Engineer: The target is bacterial large ribosomal subunit protein bL21.

Target sequence: MYAVIKTGGKQYRVVSGEKIKVEQIPAEVGAEITLDQVLMVGEGESVKIGSPLVPGATVTAKVIAQGRHPKVKIFKMRRRKHYQKHQGHRQNFTEIEISGIAA

Starting nanobody: DVQLVESGGGLVQPGGSLRLSCAASGFVDSLNFEGWFRQAPGKEREFIGAINIRAGNYFYAVSVKGRFTISRDNSKNTLYLQMNSLRPEDTAVYYCAAREGYYTFSERDWYWGQGTLVTVSS

In silico complex, binder last:
Amino acid sequence: MYAVIKTGGKQYRVVSGEKIKVEQIPAEVGAEITLDQVLMVGEGESVKIGSPLVPGATVTAKVIAQGRHPKVKIFKMRRRKHYQKHQGHRQNFTEIEISGIAA
Amino acid sequence: DVQLVESGGGLVQPGGSLRLSCAASGFVDSLNFEGWFRQAPGKEREFIGAINIRAGNYFYAVSVKGRFTISRDNSKNTLYLQMNSLRPEDTAVYYCAAREGYYTFSERDWYWGQGTLVTVSS
Repeated sequence: MYAVIKTGGKQYRVVSGEKIKVEQIPAEVGAEITLDQVLMVGEGESVKIGSPLVPGATVTAKVIAQGRHPKVKIFKMRRRKHYQKHQGHRQNFTEIEISGIAA
Repeated sequence: DVQLVESGGGLVQPGGSLRLSCAASGFVDSLNFEGWFRQAPGKEREFIGAINIRAGNYFYAVSVKGRFTISRDNSKNTLYLQMNSLRPEDTAVYYCAAREGYYTFSERDWYWGQGTLVTVSS
């Protein structure tokens, strides 16, 4: 069974037991949470597609880490220019383990 | 700086409801998360739920899903926690918290209120 969830403005295809990094979730490591936006649930050849959400579907996950993506250096074939990189472009992420998908 | 002030705590019977408020003031435009935590006597602080303000999605701890609802009044910079079907296990000091979206997940990035006591008892 898999689900497509939306969190932090991004979509993720997930299965139970999978660990994924998502847009930051403000819960402590070890917390178990529900994700409120389930767009699709599939099992075998059966697919439930939401309009936009699948009614009654839930995805639960456990927070296993909080972190930041490495800084991304942007190199282009254009002139190098100094812009205010002092603020950084590292995005926070949360690593979660999918504990269950219920439809 | 951001200041958070909770209100609405009190004594309620099991099965009852309460609505907590969290008024935010100060430098609020950079906030990306607002949420609720609680701490029962002798226990560690527990996440209850939050809103990702920019993305518009909510998170809830499994322990409160279906009983607690978070909402926000943007015109008043006020976050609410509607607590229904309250149980004695919900007894705790409830804290509002807020965080900016572009920085590390560290305690320096969180703003905390002073807390409001909720007691669920016959």

Analyst: All structures and binding outcomes here are predicted from a modelled interface, not measured.

Engineer: Numbering sequentially along each chain, the first variant has F59I in CDR2, with Y102R and E107Y in CDR3. How does it fare?

Analyst: The modelled interface improves, and this becomes the baseline. Binder Phe59 lies against target Ile25, Pro26 and Leu35, whereas Ile59 meets Ile25 and Ile33, a plausible match of branched hydrophobic side chains. Binder Tyr102 grazes target Arg90 and Asn92, and Arg102 grazes only Asn92. Binder Glu107 has no lasting contact, while Tyr107 brushes target Pro26 and Glu28. Removing a negative charge near that glutamate may help, but no single replacement can take the credit.

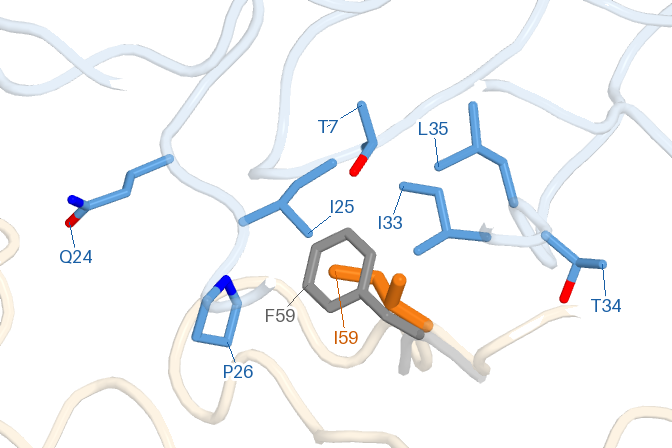
F59I, with the old side chain in gray, the new one in orange and target residues, including Ile25, Pro26, Ile33 and Leu35, in blue. Each close-up shows one of several predicted models, with close polar atoms joined by dashes; the text counts only contacts that most of the models share.

Engineer: What about Y103T in CDR3?

Analyst: It is predicted to be advantageous and is carried forward. Both tyrosine and threonine hydrogen-bond to target Asn92 through their backbone, so that bond needs no ring. A smaller side chain may suit the loop, but the unchanged contact does not explain the gain.

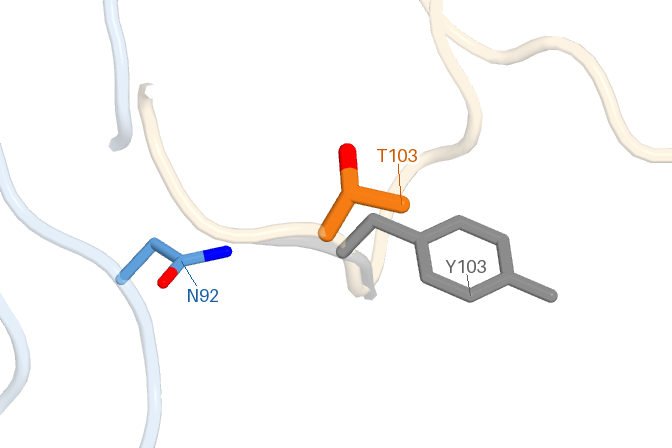
Y103T beside target Asn92.

Engineer: And I53L in CDR2 together with R99Y in CDR3?

Analyst: This variant is expected to be a stronger binder, and both replacements join the baseline. Binder position 53 makes no persistent contact as either isoleucine or leucine. Binder Arg99 hydrogen-bonds to target Gln24, which Tyr99 only brushes. Giving up a hydrogen bond is no obvious route to improvement, so the cause remains open.

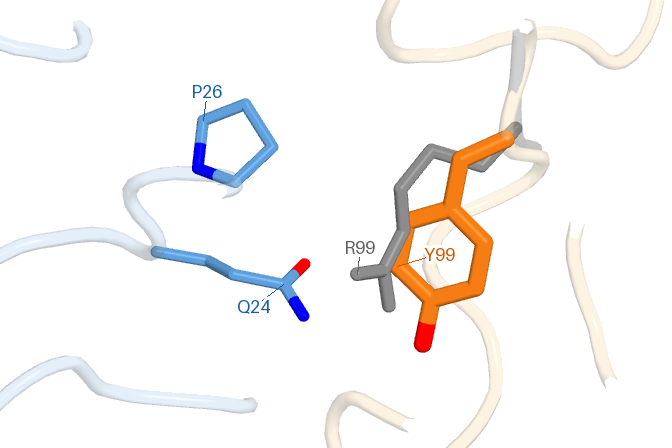
R99Y with target Gln24 and Pro26.

Engineer: What does F105Y do in CDR3?

Analyst: The predicted effect is negative, so the baseline keeps Phe105. Either ring rests against target Pro26, Ala27, Glu28 and Gln66, so the contacts alone do not explain the difference. One possibility is that the added hydroxyl sheds water without finding a good hydrogen-bond partner.

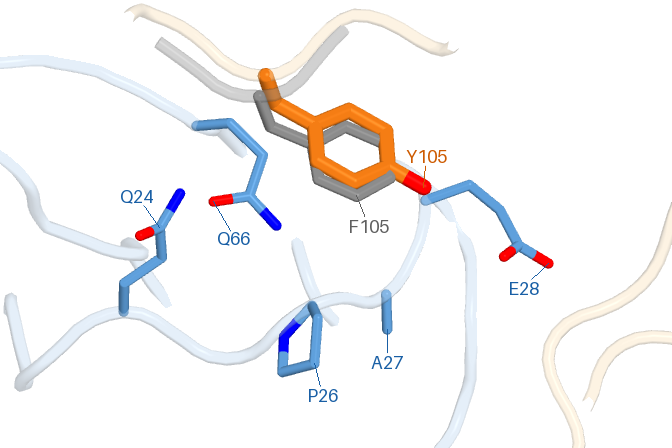
F105Y among target Pro26, Ala27, Glu28 and Gln66.

Engineer: How about A50V and N52S in CDR2, plus T103N in CDR3?

Analyst: Together they are expected to hurt, and none is kept. Binder Val50 presses on target Pro26, which Ala50 only skims, while Ser52 loses the light contact of Asn52 with target Gly8 and Gln24. Binder Asn103 retains the backbone bond to target Asn92. Elsewhere, binder Ile59 gains packing with target Leu35, and binder Phe105 loses it with target Glu28. The added hydrophobic contact apparently does not offset the other changes.

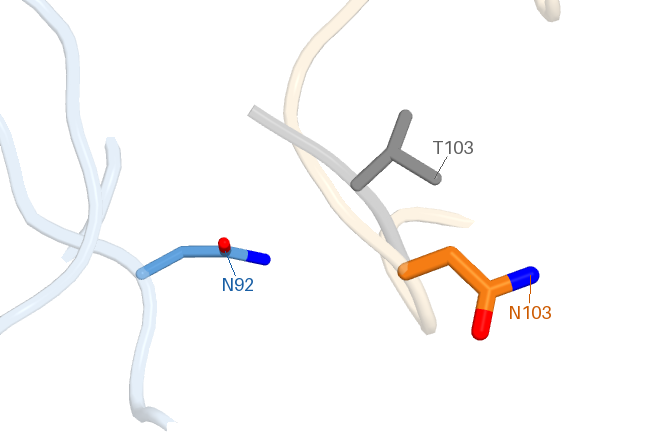
T103N next to target Asn92.

Engineer: What happens with T104G in CDR3?

Analyst: It is predicted to be tolerated, with about the same result, and the baseline stays as it is. Binder Thr104 lightly touches target Gln66, Gly67, Arg68 and Asn92, and glycine still grazes the last two. This suggests that the threonine side chain contributes little.

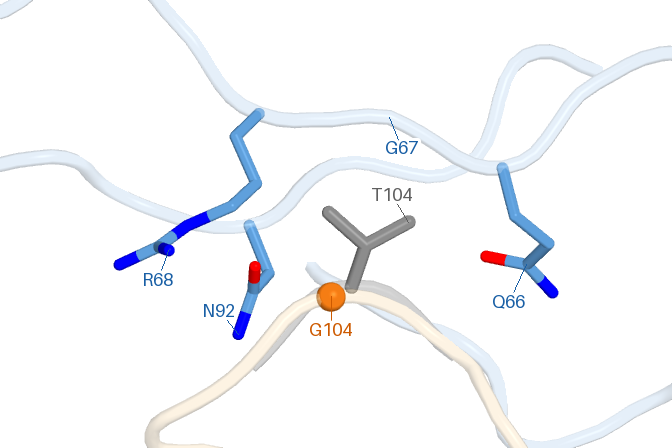
T104G with target Gln66, Gly67, Arg68 and Asn92.

Engineer: Suppose I59P in CDR2 comes with T104R in CDR3.

Analyst: The modelled interface deteriorates sharply, and the pair is dropped. Binder Ile59 sits against target Ile25 and Ile33, but Pro59 just reaches Thr34. Of the light contacts of binder Thr104, arginine keeps only target Asn92. The nanobody also shifts, and its Phe105 no longer packs against target Glu28. Proline restricts the backbone and might disturb neighbouring Tyr60, which pairs with the backbone of target Thr34, though the arginine could share the blame.

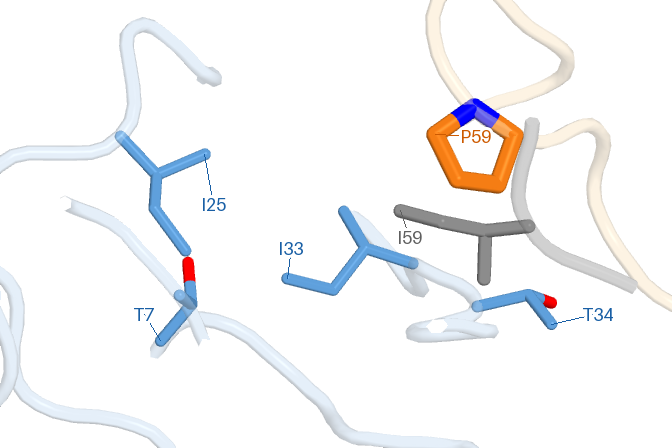
I59P near target Ile25, Ile33 and Thr34.

Engineer: What comes of G101L, R102D and F105L, all in CDR3?

Analyst: This is expected to be a much weaker binder, so the baseline stands. Binder Gly101 has a backbone hydrogen bond to target Asn92, whereas Leu101 has no stable contact. Binder Leu105 loses the whole patch that phenylalanine covers. Reversing the charge at 102 moves its faint contacts from target Arg68 and Asn92 to His89 and Gln91. Binder Tyr99 gains packing with target Pro26, and binder Val62 loses it with target Thr60. The loop seems to rearrange, perhaps partly because leucine cannot bend as glycine does.

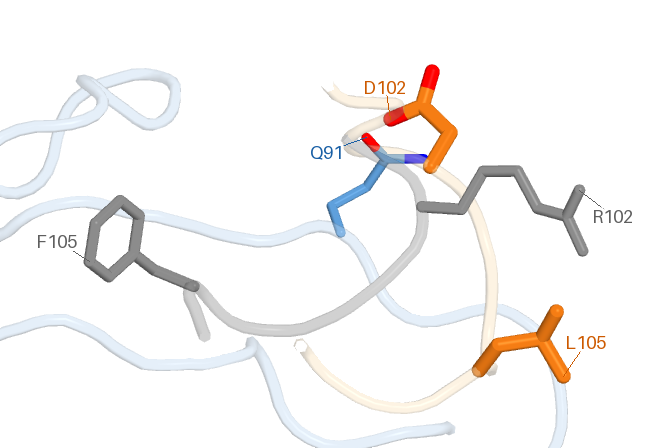
F105L and R102D with target Gln91, the old binder laid onto the new pose.

Engineer: And the CDR3 pair Y99L and F105P?

Analyst: The predicted effect is roughly neutral, and neither is adopted. Binder Leu99 brushes target Gln24 just as tyrosine does. Binder Pro105 keeps target Gln66 but gives up Pro26, Ala27 and Glu28. The hydrogen bonds from binder Gly101 to target Asn92 and from binder Tyr107 to target Glu28 also disappear. These losses do not explain an unchanged outcome. Proline might stiffen the loop usefully, or Leu99 might compensate.

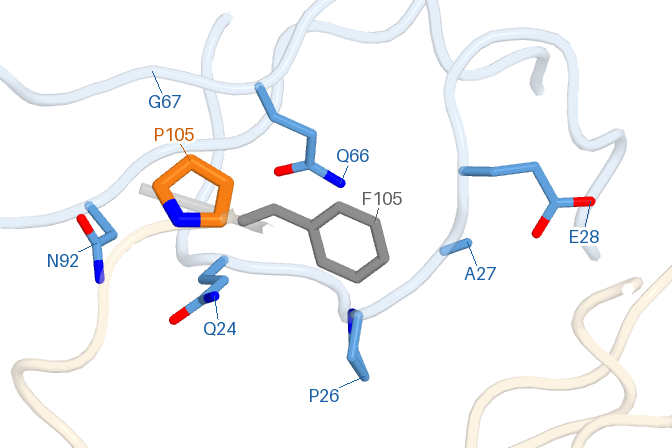
F105P with target residues including Pro26, Glu28, Gln66 and Asn92.

Engineer: How does F105V fare alone?

Analyst: It is predicted to be severely damaging, and Phe105 stays. Valine contacts target Gln24 and Gln66 but loses the stretch from Pro26 to Glu28. It is probably too short to span the patch as the ring does, so being hydrophobic appears insufficient here.

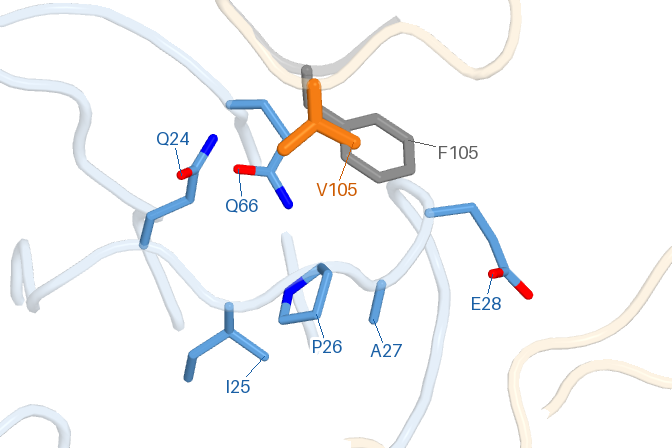
F105V amid target Gln24, Pro26, Ala27, Glu28 and Gln66.

Engineer: What about F33N in CDR1 with R102Q in CDR3?

Analyst: The modelled interface deteriorates, leaving the baseline unchanged. Binder Phe33 lies against target Gln24 and Pro26, which the smaller, polar Asn33 hardly reaches. Binder Gln102 settles against target Gln91, in place of arginine's glancing contacts with Arg68 and Asn92. Binder Phe37 and Ala50 gain packing with target Pro26, as does binder Tyr99 with target Gln24, but binder Gly101 and Tyr107 lose their hydrogen bonds. Aromatic rings sit well on proline, so removing Phe33 is a plausible cost, although it is not isolated.

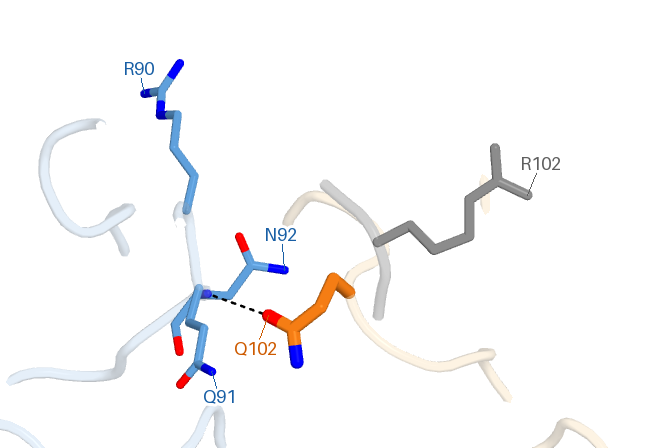
R102Q beside target Arg90, Gln91 and Asn92.

Engineer: Take I59E in CDR2, with G101T and Y107T in CDR3.

Analyst: The predicted effect is strongly negative, and all three are discarded. The nanobody cannot be placed reliably on the target, so its new contacts are unknown. In the baseline, Ile59 meets target Ile25 and Ile33, while binder Gly101 and Tyr107 hydrogen-bond to target Asn92 and Glu28, respectively. A charge facing two isoleucines would likely be costly, but three contact points change at once.

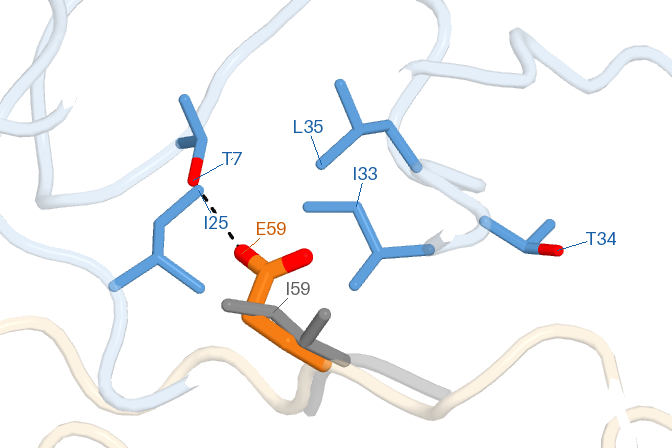
I59E with target Ile25, Ile33, Thr34 and Leu35.

Engineer: What follows from F105N and Y107N in CDR3?

Analyst: The variant is expected to be a weaker binder and is set aside. Binder Asn105 leaves the phenylalanine's patch and merely grazes target Arg68. Binder Asn107 loses tyrosine's hydrogen bond to target Glu28 and finds no steady partner. Binder Tyr99 gains packing with target Gln24, while binder Thr103 loses its backbone bond to target Asn92. The short amides probably lack the reach and surface of the rings.

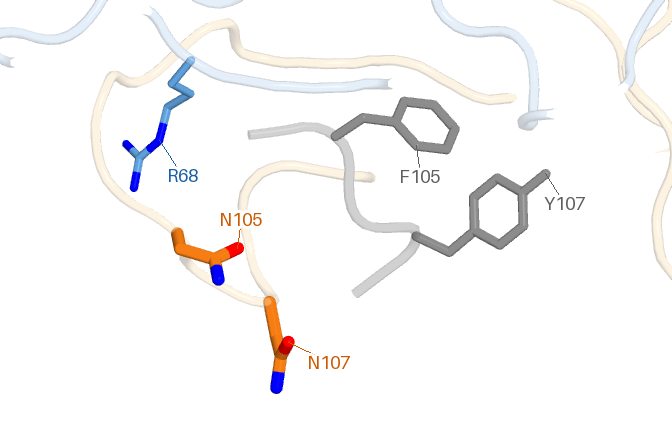
F105N and Y107N with target Arg68, the old binder superimposed on the new pose.

Engineer: And R102Y with Y107H, in the same loop?

Analyst: That pair is predicted to be damaging and is not retained. Binder Tyr102 skims target Asn92, without arginine's light touch on Arg68. Binder His107 has no lasting contact, so the hydrogen bond to target Glu28 goes, as does the packing of binder Phe105 on that residue. Binder Tyr99 again gains packing with target Gln24. Histidine may be too short to stand in for tyrosine, though the replacement at 102 could also matter.

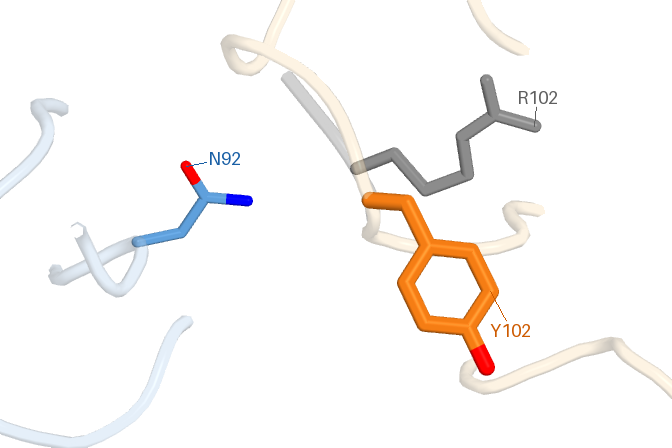
R102Y near target Asn92.

Engineer: How do N57S in CDR2 and T103Y and F105Y in CDR3 behave together?

Analyst: They are expected to hurt greatly, so the baseline holds. Binder Asn57 hydrogen-bonds to the backbone of target Gly8, whereas Ser57 only brushes target Gln37. Binder Tyr103 trades the backbone bond to target Asn92 for faint contact with Arg68 and Asn92. Binder Tyr105 keeps only target Gln66, and binder Tyr107 loses its bond to target Glu28. Single replacements already disfavor tyrosine at both 103 and 105, so the share due to Ser57 is unclear.

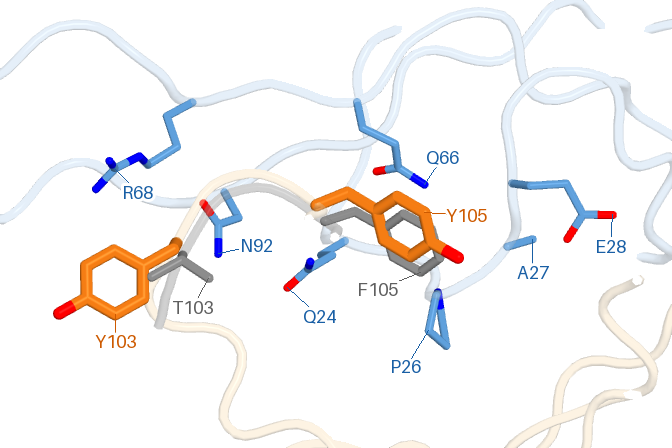
F105Y and T103Y with target Pro26, Glu28, Gln66, Arg68 and Asn92.

Engineer: What does F105L do by itself?

Analyst: Its predicted effect is negative, and phenylalanine remains. Leucine holds on to target Pro26 and Gln66 but loses Ala27 and Glu28. It preserves more of the patch than valine, which may explain its smaller penalty.

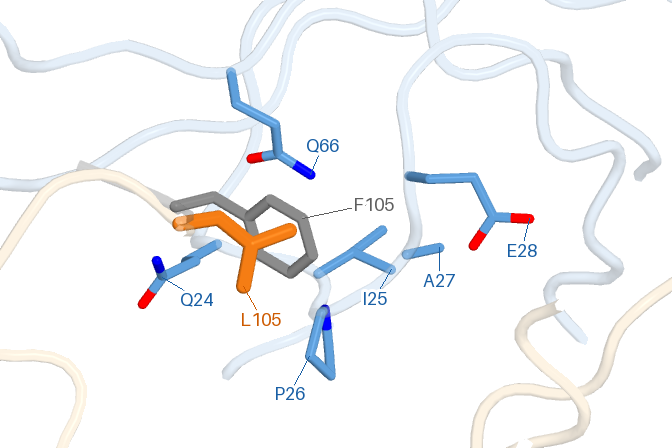
F105L among target Pro26, Ala27, Glu28 and Gln66.

Engineer: Which design is best overall?

Analyst: The baseline carrying I53L, F59I, R99Y, Y102R, Y103T and E107Y. It is expected to be a much stronger binder than the starting nanobody, with moderate confidence in its modelled interface.

Final sequence: DVQLVESGGGLVQPGGSLRLSCAASGFVDSLNFEGWFRQAPGKEREFIGAINLRAGNYIYAVSVKGRFTISRDNSKNTLYLQMNSLRPEDTAVYYCAAYEGRTTFSYRDWYWGQGTLVTVSS

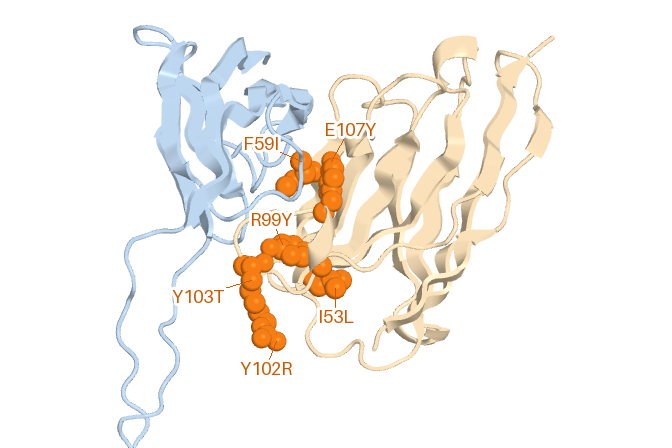
The whole final complex, with the target in pale blue, the binder in pale orange and side chains that differ from the start as orange spheres.

Engineer: So what does this target want from a binder?

Analyst: The predictions favor aromatic cover around target Pro26, supplied by binder Phe33, Phe47, Phe105 and Trp110, and a hydrophobic residue such as Ile59 against target Ile25 and Ile33. The framework takes part too: binder Tyr60 and Val62 pair with the backbones of target Thr34 and Glu32, and binder Lys65 forms a salt bridge with target Asp36. The favored design also has hydrogen bonds from binder Asn57 to target Gly8, from binder Tyr107 to target Glu28, and from the backbones of binder Gly101 and Thr103 to target Asn92.

In the binder, the predictions prefer threonine to tyrosine at 103 and allow glycine at 104. At 105 they favor phenylalanine over tyrosine, leucine and especially valine, with proline tolerated in combination with Y99L. They also argue against proline or glutamate at 59, larger residues at 101 and smaller polar ones at 33 or 107, although those warnings rest on combined replacements.